Client: A phenylalanine on one helix of my target, a ferredoxin from Bacillota, lies against a 90-residue minibinder. What surrounds it?

The target is: MILYFSGTGNSRYVANRISERTNQALLCLNDRIKAEDFSNITTGENVVLVTPTYAWRIPTVVSDFLKKVKLVGAEKIWFVMTCGGEIGNSAKYNSALAGEKNLQYMGTAQIVMPENYIALFGVPEKDEARKIVANAENDIVKMLDCIADGKGLATPRNNLYDKFMSSVVNPIFYPLCVKDKAFYVSDKCIGCGKCVSLCPLNNIKLENNKPVWNGNCTHCMACISYCPTEAIEYGKKSAKKPRYTFEGI

The starting binder is: QLREEMIILMLMMLAYLKYRGLDKLLEKLKKKMEEFMDDDDVSLEEMLEVMKDFLEMIEEEDGGSDEYAREALDMIKRHFNELEKRVKKQ

Consultant: That is the target's F164, part of a largely hydrophobic helical stretch. Every structure and outcome here is a computed prediction, with nothing measured in an experiment. The binder meets F164 with M12 and A15 from helix 1, and A72 and M75 from helix 4. Further along, the beginning of helix 1 rests on the target's loop at F121, while helix 2 reaches the target's L120, L176 and K237.

Client: What does A15V do to the binder?

Consultant: A15 nestles among the target's F164, V168, V169 and I172. With valine, computed binding goes down sharply. No bound arrangement is predicted with confidence, so there are no new contacts to read. Probably a space that suits a methyl group cannot take a branched side chain.

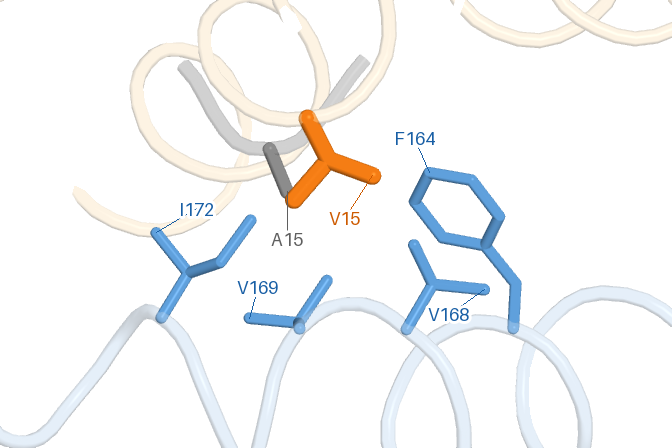
A15V, with the old side chain in gray, the new one in orange, and the target's F164, V168, V169 and I172 in blue. These views use one predicted model apiece and draw its polar contacts as dashes; the text goes by what most predictions agree on, which may be fewer bonds.

Client: And A15I+M75F?

Consultant: This mutant replaces the same alanine along with M75, which lies against the target's L160, Y161 and F164. It ranks far below the starting design, and the binder has no reliable placement. Crowding at position 15 is plausible again, but the effects of the two substitutions cannot be separated.

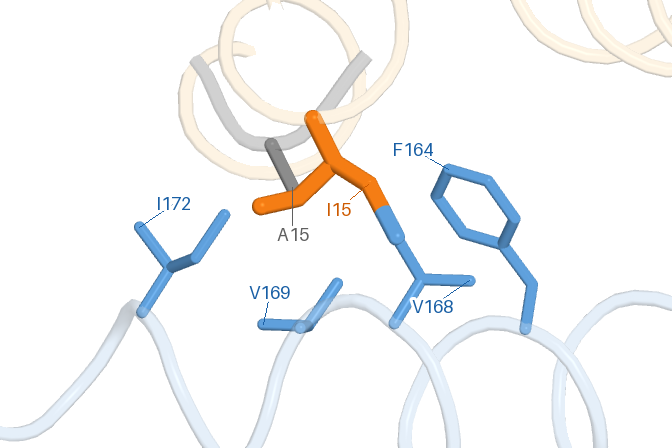
A15I among the target's F164, V168, V169 and I172.

Client: What about Y16D?

Consultant: Y16, in helix 1, only grazes the target's F164. The predicted effect is negative. Aspartate grazes F164 too, so the contacts don't explain it. The tyrosine may support the binder's own fold, and aspartate is generally a poor helix former.

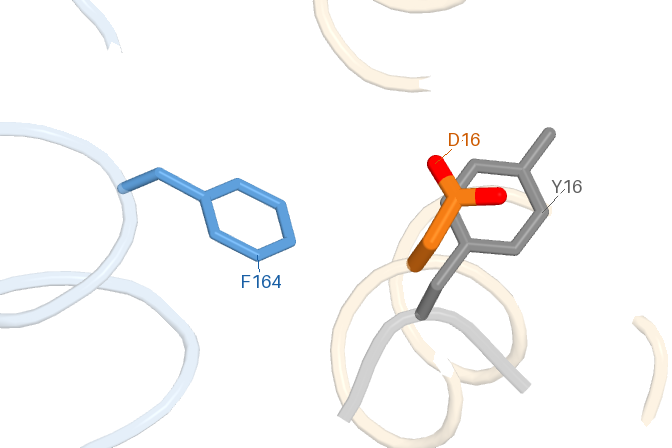
Y16D near the target's F164.

Client: How does H79R fare?

Consultant: H79 sits in helix 4 and has no consistent contact with the target. Computed binding goes up, making this mutant the best design so far, and H79R is carried forward. The arginine lies against the target's Y161, and the binder's L14 gains contact with the target's L176. Arginine's longer reach probably helps, and its flat, charged tip is a good partner for an aromatic ring.

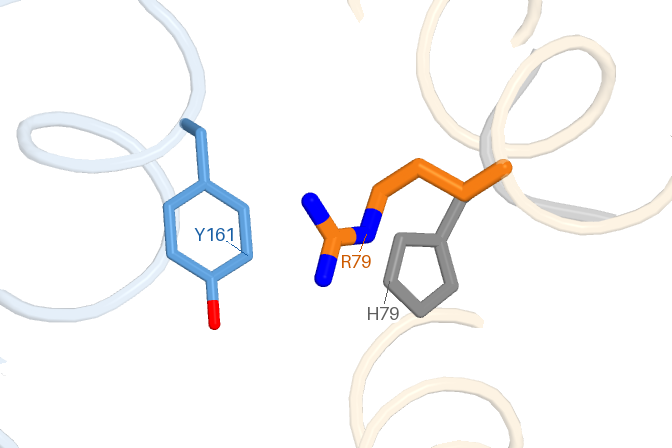
H79R beside the target's Y161.

Client: On that background, what happens with A72P?

Consultant: A72, in helix 4, rests on the target's F164. The mutant ranks much lower. Proline still touches F164, but the binder's Y68 loses the target's V168. Proline lacks the backbone hydrogen that a helix uses for hydrogen bonding, so it likely distorts helix 4.

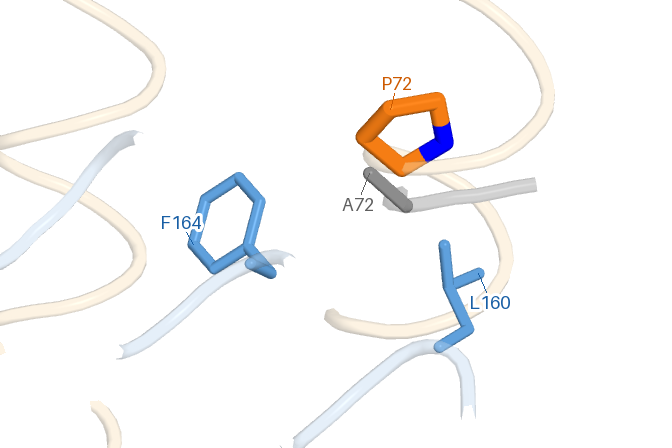
A72P with the target's L160 and F164.

Client: And R79W?

Consultant: This replaces the arginine lying against the target's Y161. The predicted effect is strongly negative, and no trustworthy model of the complex emerges. Since arginine outranks both histidine and tryptophan, the position may prefer a long, flexible, charged side chain to a ring. R79 stays.

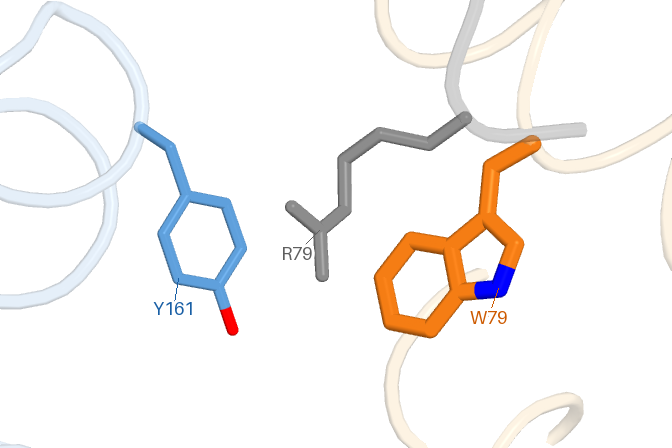
R79W beside the target's Y161.

Client: What comes of L11F?

Consultant: L11, in helix 1, presses against the target's F173. Computed binding goes down a long way. Phenylalanine keeps F173 and also reaches the target's L120 and C177, but the binder's A15 loses the target's I172. The larger ring may prop helix 1 away from the surface, so that extra contacts in one place spoil the fit in another.

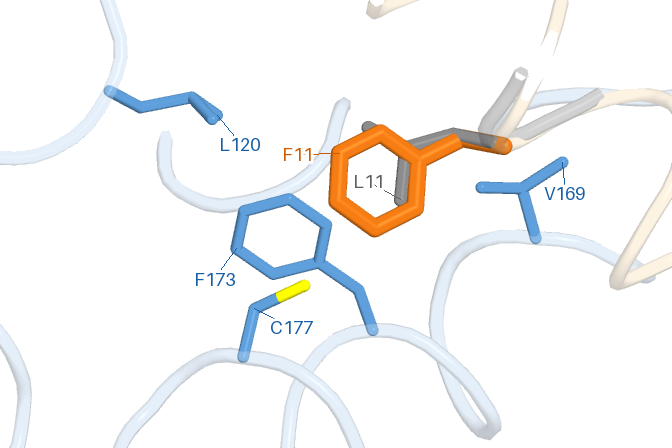
L11F among the target's L120, V169, F173 and C177.

Client: How about L14Q?

Consultant: In the best design so far, L14 of helix 1 sits against the target's L176. This mutant ranks far lower. Glutamine merely brushes the target's I172 and L176, and its polar amide is presumably a poor match for those oily side chains.

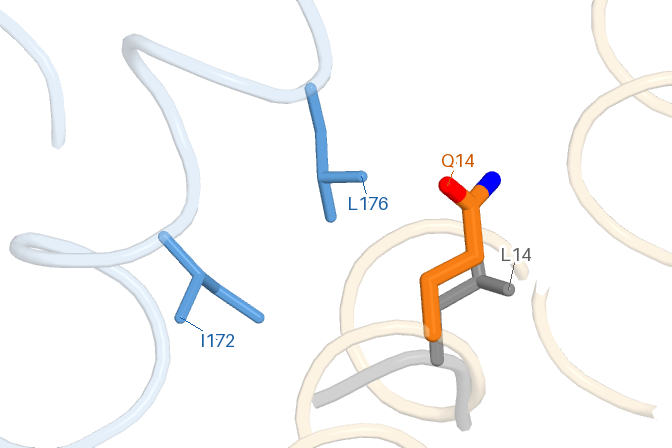
L14Q with the target's I172 and L176.

Client: What does E4D do?

Consultant: E4, early in helix 1, leans on the target's F121 and forms a hydrogen bond to the backbone of G122. The predicted effect is positive, so E4D joins H79R in the best design so far. Aspartate makes the same contacts, which leaves the gain unexplained. One possibility is that a shorter side chain gives up less freedom in making that hydrogen bond.

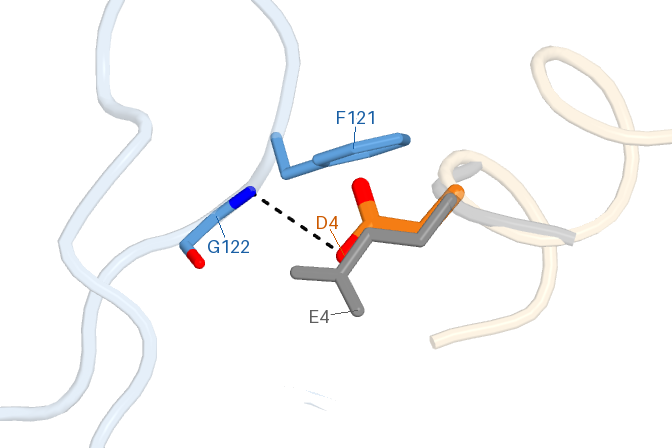
E4D at the target's F121 and G122.

Client: And K18I?

Consultant: K18, in helix 1, lies along the target's I172. Computed binding goes down. Isoleucine touches I172 as well, so the contacts offer no clear cause. Lysine may suit the spot because its flexible carbon chain can cover I172 while its charge stays in water.

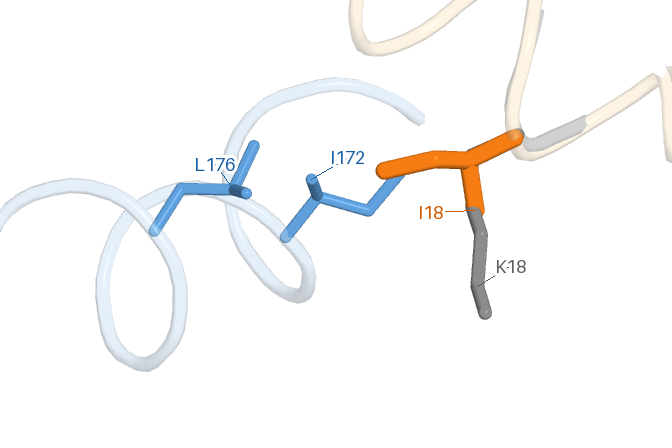
K18I with the target's I172 and L176.

Client: What does A15V do with D4 and R79 in place?

Consultant: A15 is still surrounded by the target's F164, V168, V169 and I172. The mutant ranks far below the best design so far, and again the binder cannot be placed with confidence. The apparent size limit holds in this background too.

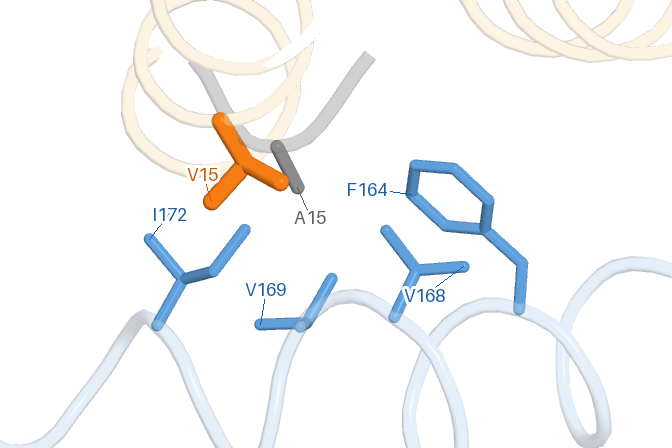
A15V among the target's F164, V168, V169 and I172.

Client: How does Y68E turn out?

Consultant: Y68, in helix 4, now rests on the target's L160 and V168. The predicted effect is negative. Glutamate finds no lasting contact, probably because a charged group has little to gain on that hydrophobic patch. The binder's K30 also ceases to sit near the target's like-charged K179, but any relief is evidently too small to compensate.

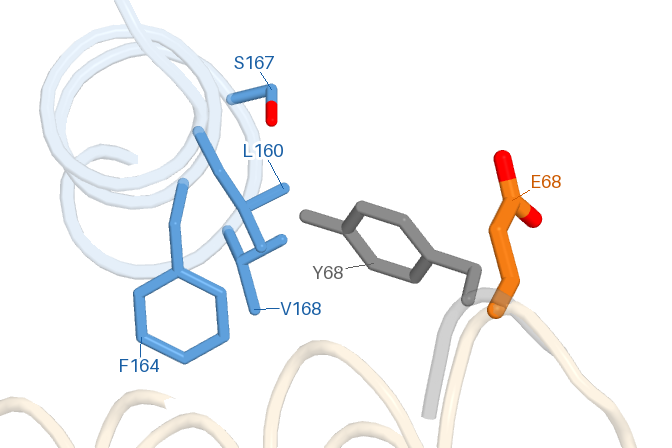
Y68E with the target's L160, F164, S167 and V168.

Client: What about E71Y?

Consultant: E71, one turn further along helix 4, just skims the target's L160. Computed binding goes down. Tyrosine also only skims L160, although the binder's Y68 picks up the target's F164. These contacts don't account for the decline.

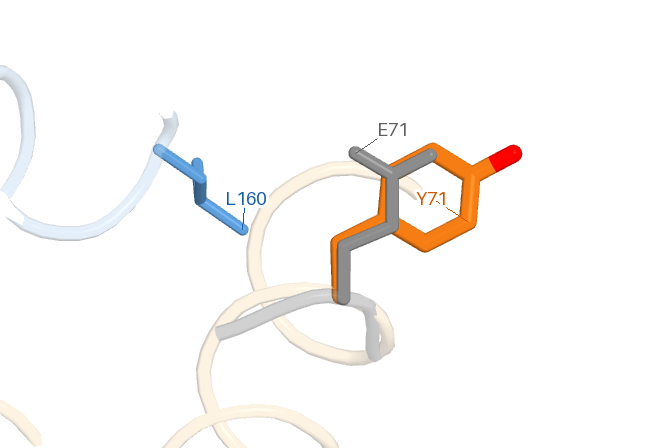
E71Y near the target's L160.

Client: And K30R?

Consultant: K30, in helix 2, touches the target's L176 and sits close to the positive charge of its K179. The mutant ranks about level with the best design so far, and K30 is retained. Arginine keeps the L176 contact without the close approach to K179. Either long, basic side chain seems able to serve here.

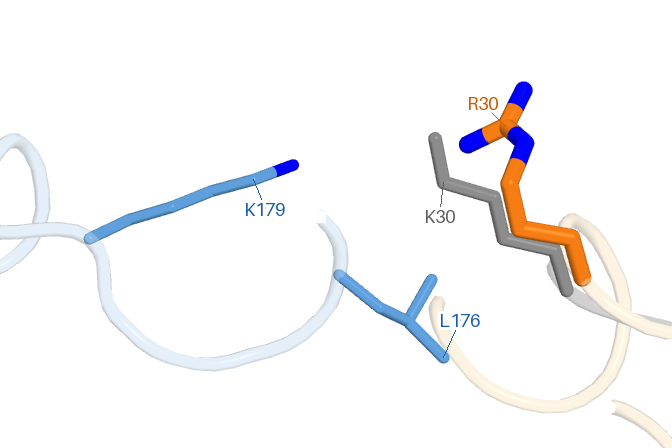
K30R with the target's L176 and K179.

Client: What happens with Y68L?

Consultant: This removes the tyrosine ring from the target's L160 and V168. The mutant ranks lower. Leucine, like glutamate, fails to stay in contact with the target. That suggests hydrophobicity alone is insufficient, and that tyrosine's length or broad face is what spans the gap.

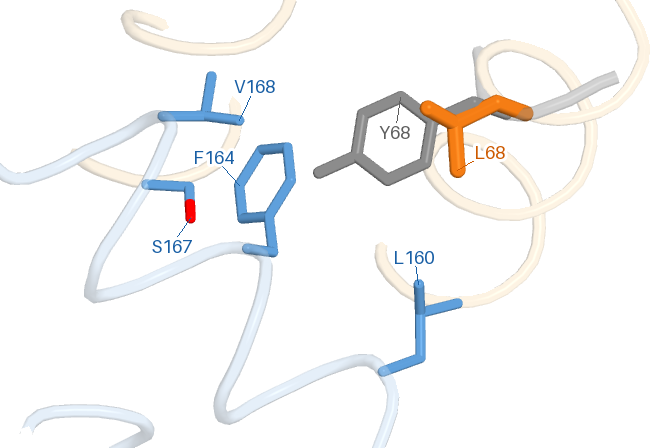
Y68L with the target's L160, F164, S167 and V168.

Client: How does L14W fare?

Consultant: L14 is the helix 1 leucine against the target's L176. The predicted effect is large and negative, even though tryptophan contacts both I172 and L176 on the target. Its bulk may disturb the neighboring packing. Taken with L14Q, this points to a position that needs both nonpolar character and moderate size.

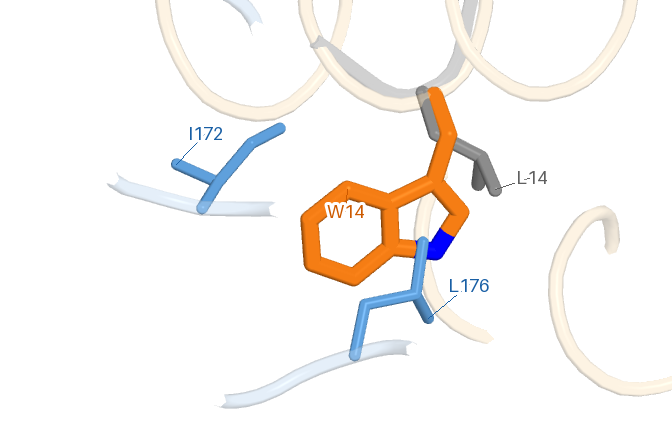
L14W with the target's I172 and L176.

Client: What about Q1S?

Consultant: Q1, in the loop at the binder's amino terminus, has only glancing contact with the target's G122. Computed binding is essentially unchanged, and the substitution is not kept. Serine has no regular partner on the target, so this position probably contributes little.

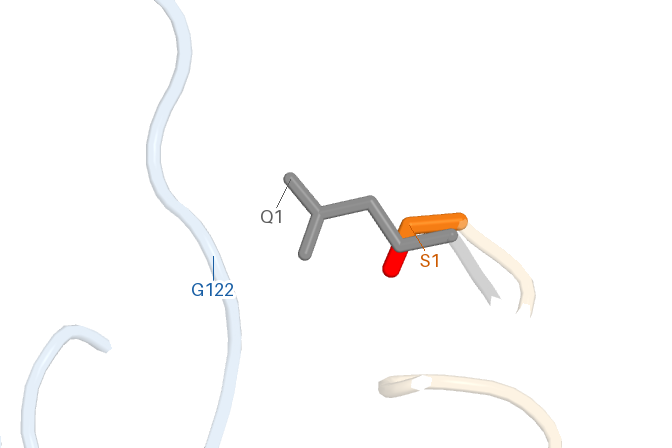
Q1S near the target's G122.

Client: And M33F+M37V?

Consultant: Both are in helix 2. M33 has no persistent contact with the target, while M37 lies against the target's L120 and K237. The mutant ranks higher and becomes the best design so far, with both substitutions kept. F33 settles against the target's L176 and C177, and V37 keeps L120 while leaving K237. Nearby, the binder's D38 now rests on the target's K236 and hydrogen bonds to its backbone, and the binder's D40 forms a salt bridge with K237. The ring may fill unused hydrophobic space while the shorter valine lets the aspartates approach, but neither substitution can be credited alone.

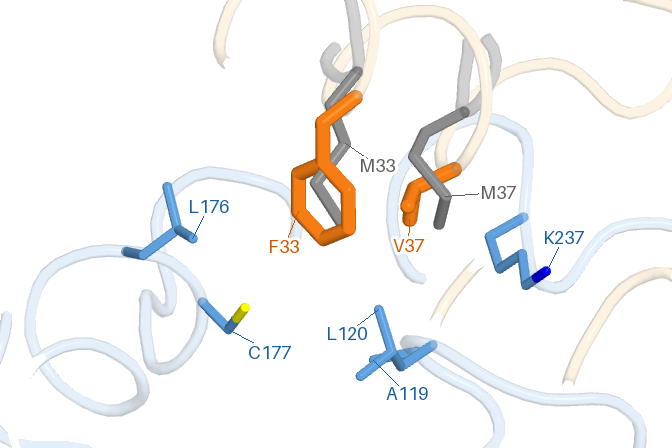
M33F+M37V with the target's A119, L120, L176, C177 and K237.

Client: Which design is best overall?

Consultant: The one carrying E4D+M33F+M37V+H79R. It ranks far higher than the start, and its interface is predicted with confidence.

Its sequence is: QLRDEMIILMLMMLAYLKYRGLDKLLEKLKKKFEEFVDDDDVSLEEMLEVMKDFLEMIEEEDGGSDEYAREALDMIKRRFNELEKRVKKQ

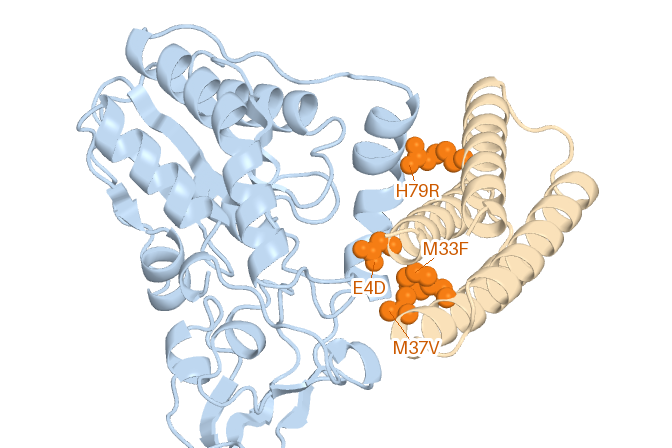
The whole final complex, with the target in pale blue, the binder in pale orange, and side chains that differ from the start as orange spheres.

Client: So what does this target want from a binder?

Consultant: The predictions favor a closely fitted hydrophobic center. On the binder's helix 1, that means a tiny alanine at position 15 among the target's F164, V168, V169 and I172, with leucines at 11 and 14 facing F173 and L176. On helix 4, they favor tyrosine at 68, alanine at 72 against the target's F164, and arginine at 79 reaching its Y161. The binder's M12 and M75 also cover those target rings, though neither is varied alone.

Around that center, they favor a short hydrogen-bond acceptor at binder position 4 for the target's G122 backbone, and flexible lysine over isoleucine at 18. On helix 2, they prefer an aromatic ring at 33 paired with a compact valine at 37, with aspartates at 38 and 40 facing the target's K236, K237 and K241. Binder positions 1 and 30 tolerate the mild changes tried.

They disfavor added bulk at 11, 14 or 15, a polar side chain at 14, proline at 72, tyrosine at 71, tryptophan at 79, and shorter replacements for the tyrosines at 16 and 68. Where the binder already fits closely, the predictions favor keeping that fit, even when a larger side chain would touch more of the target.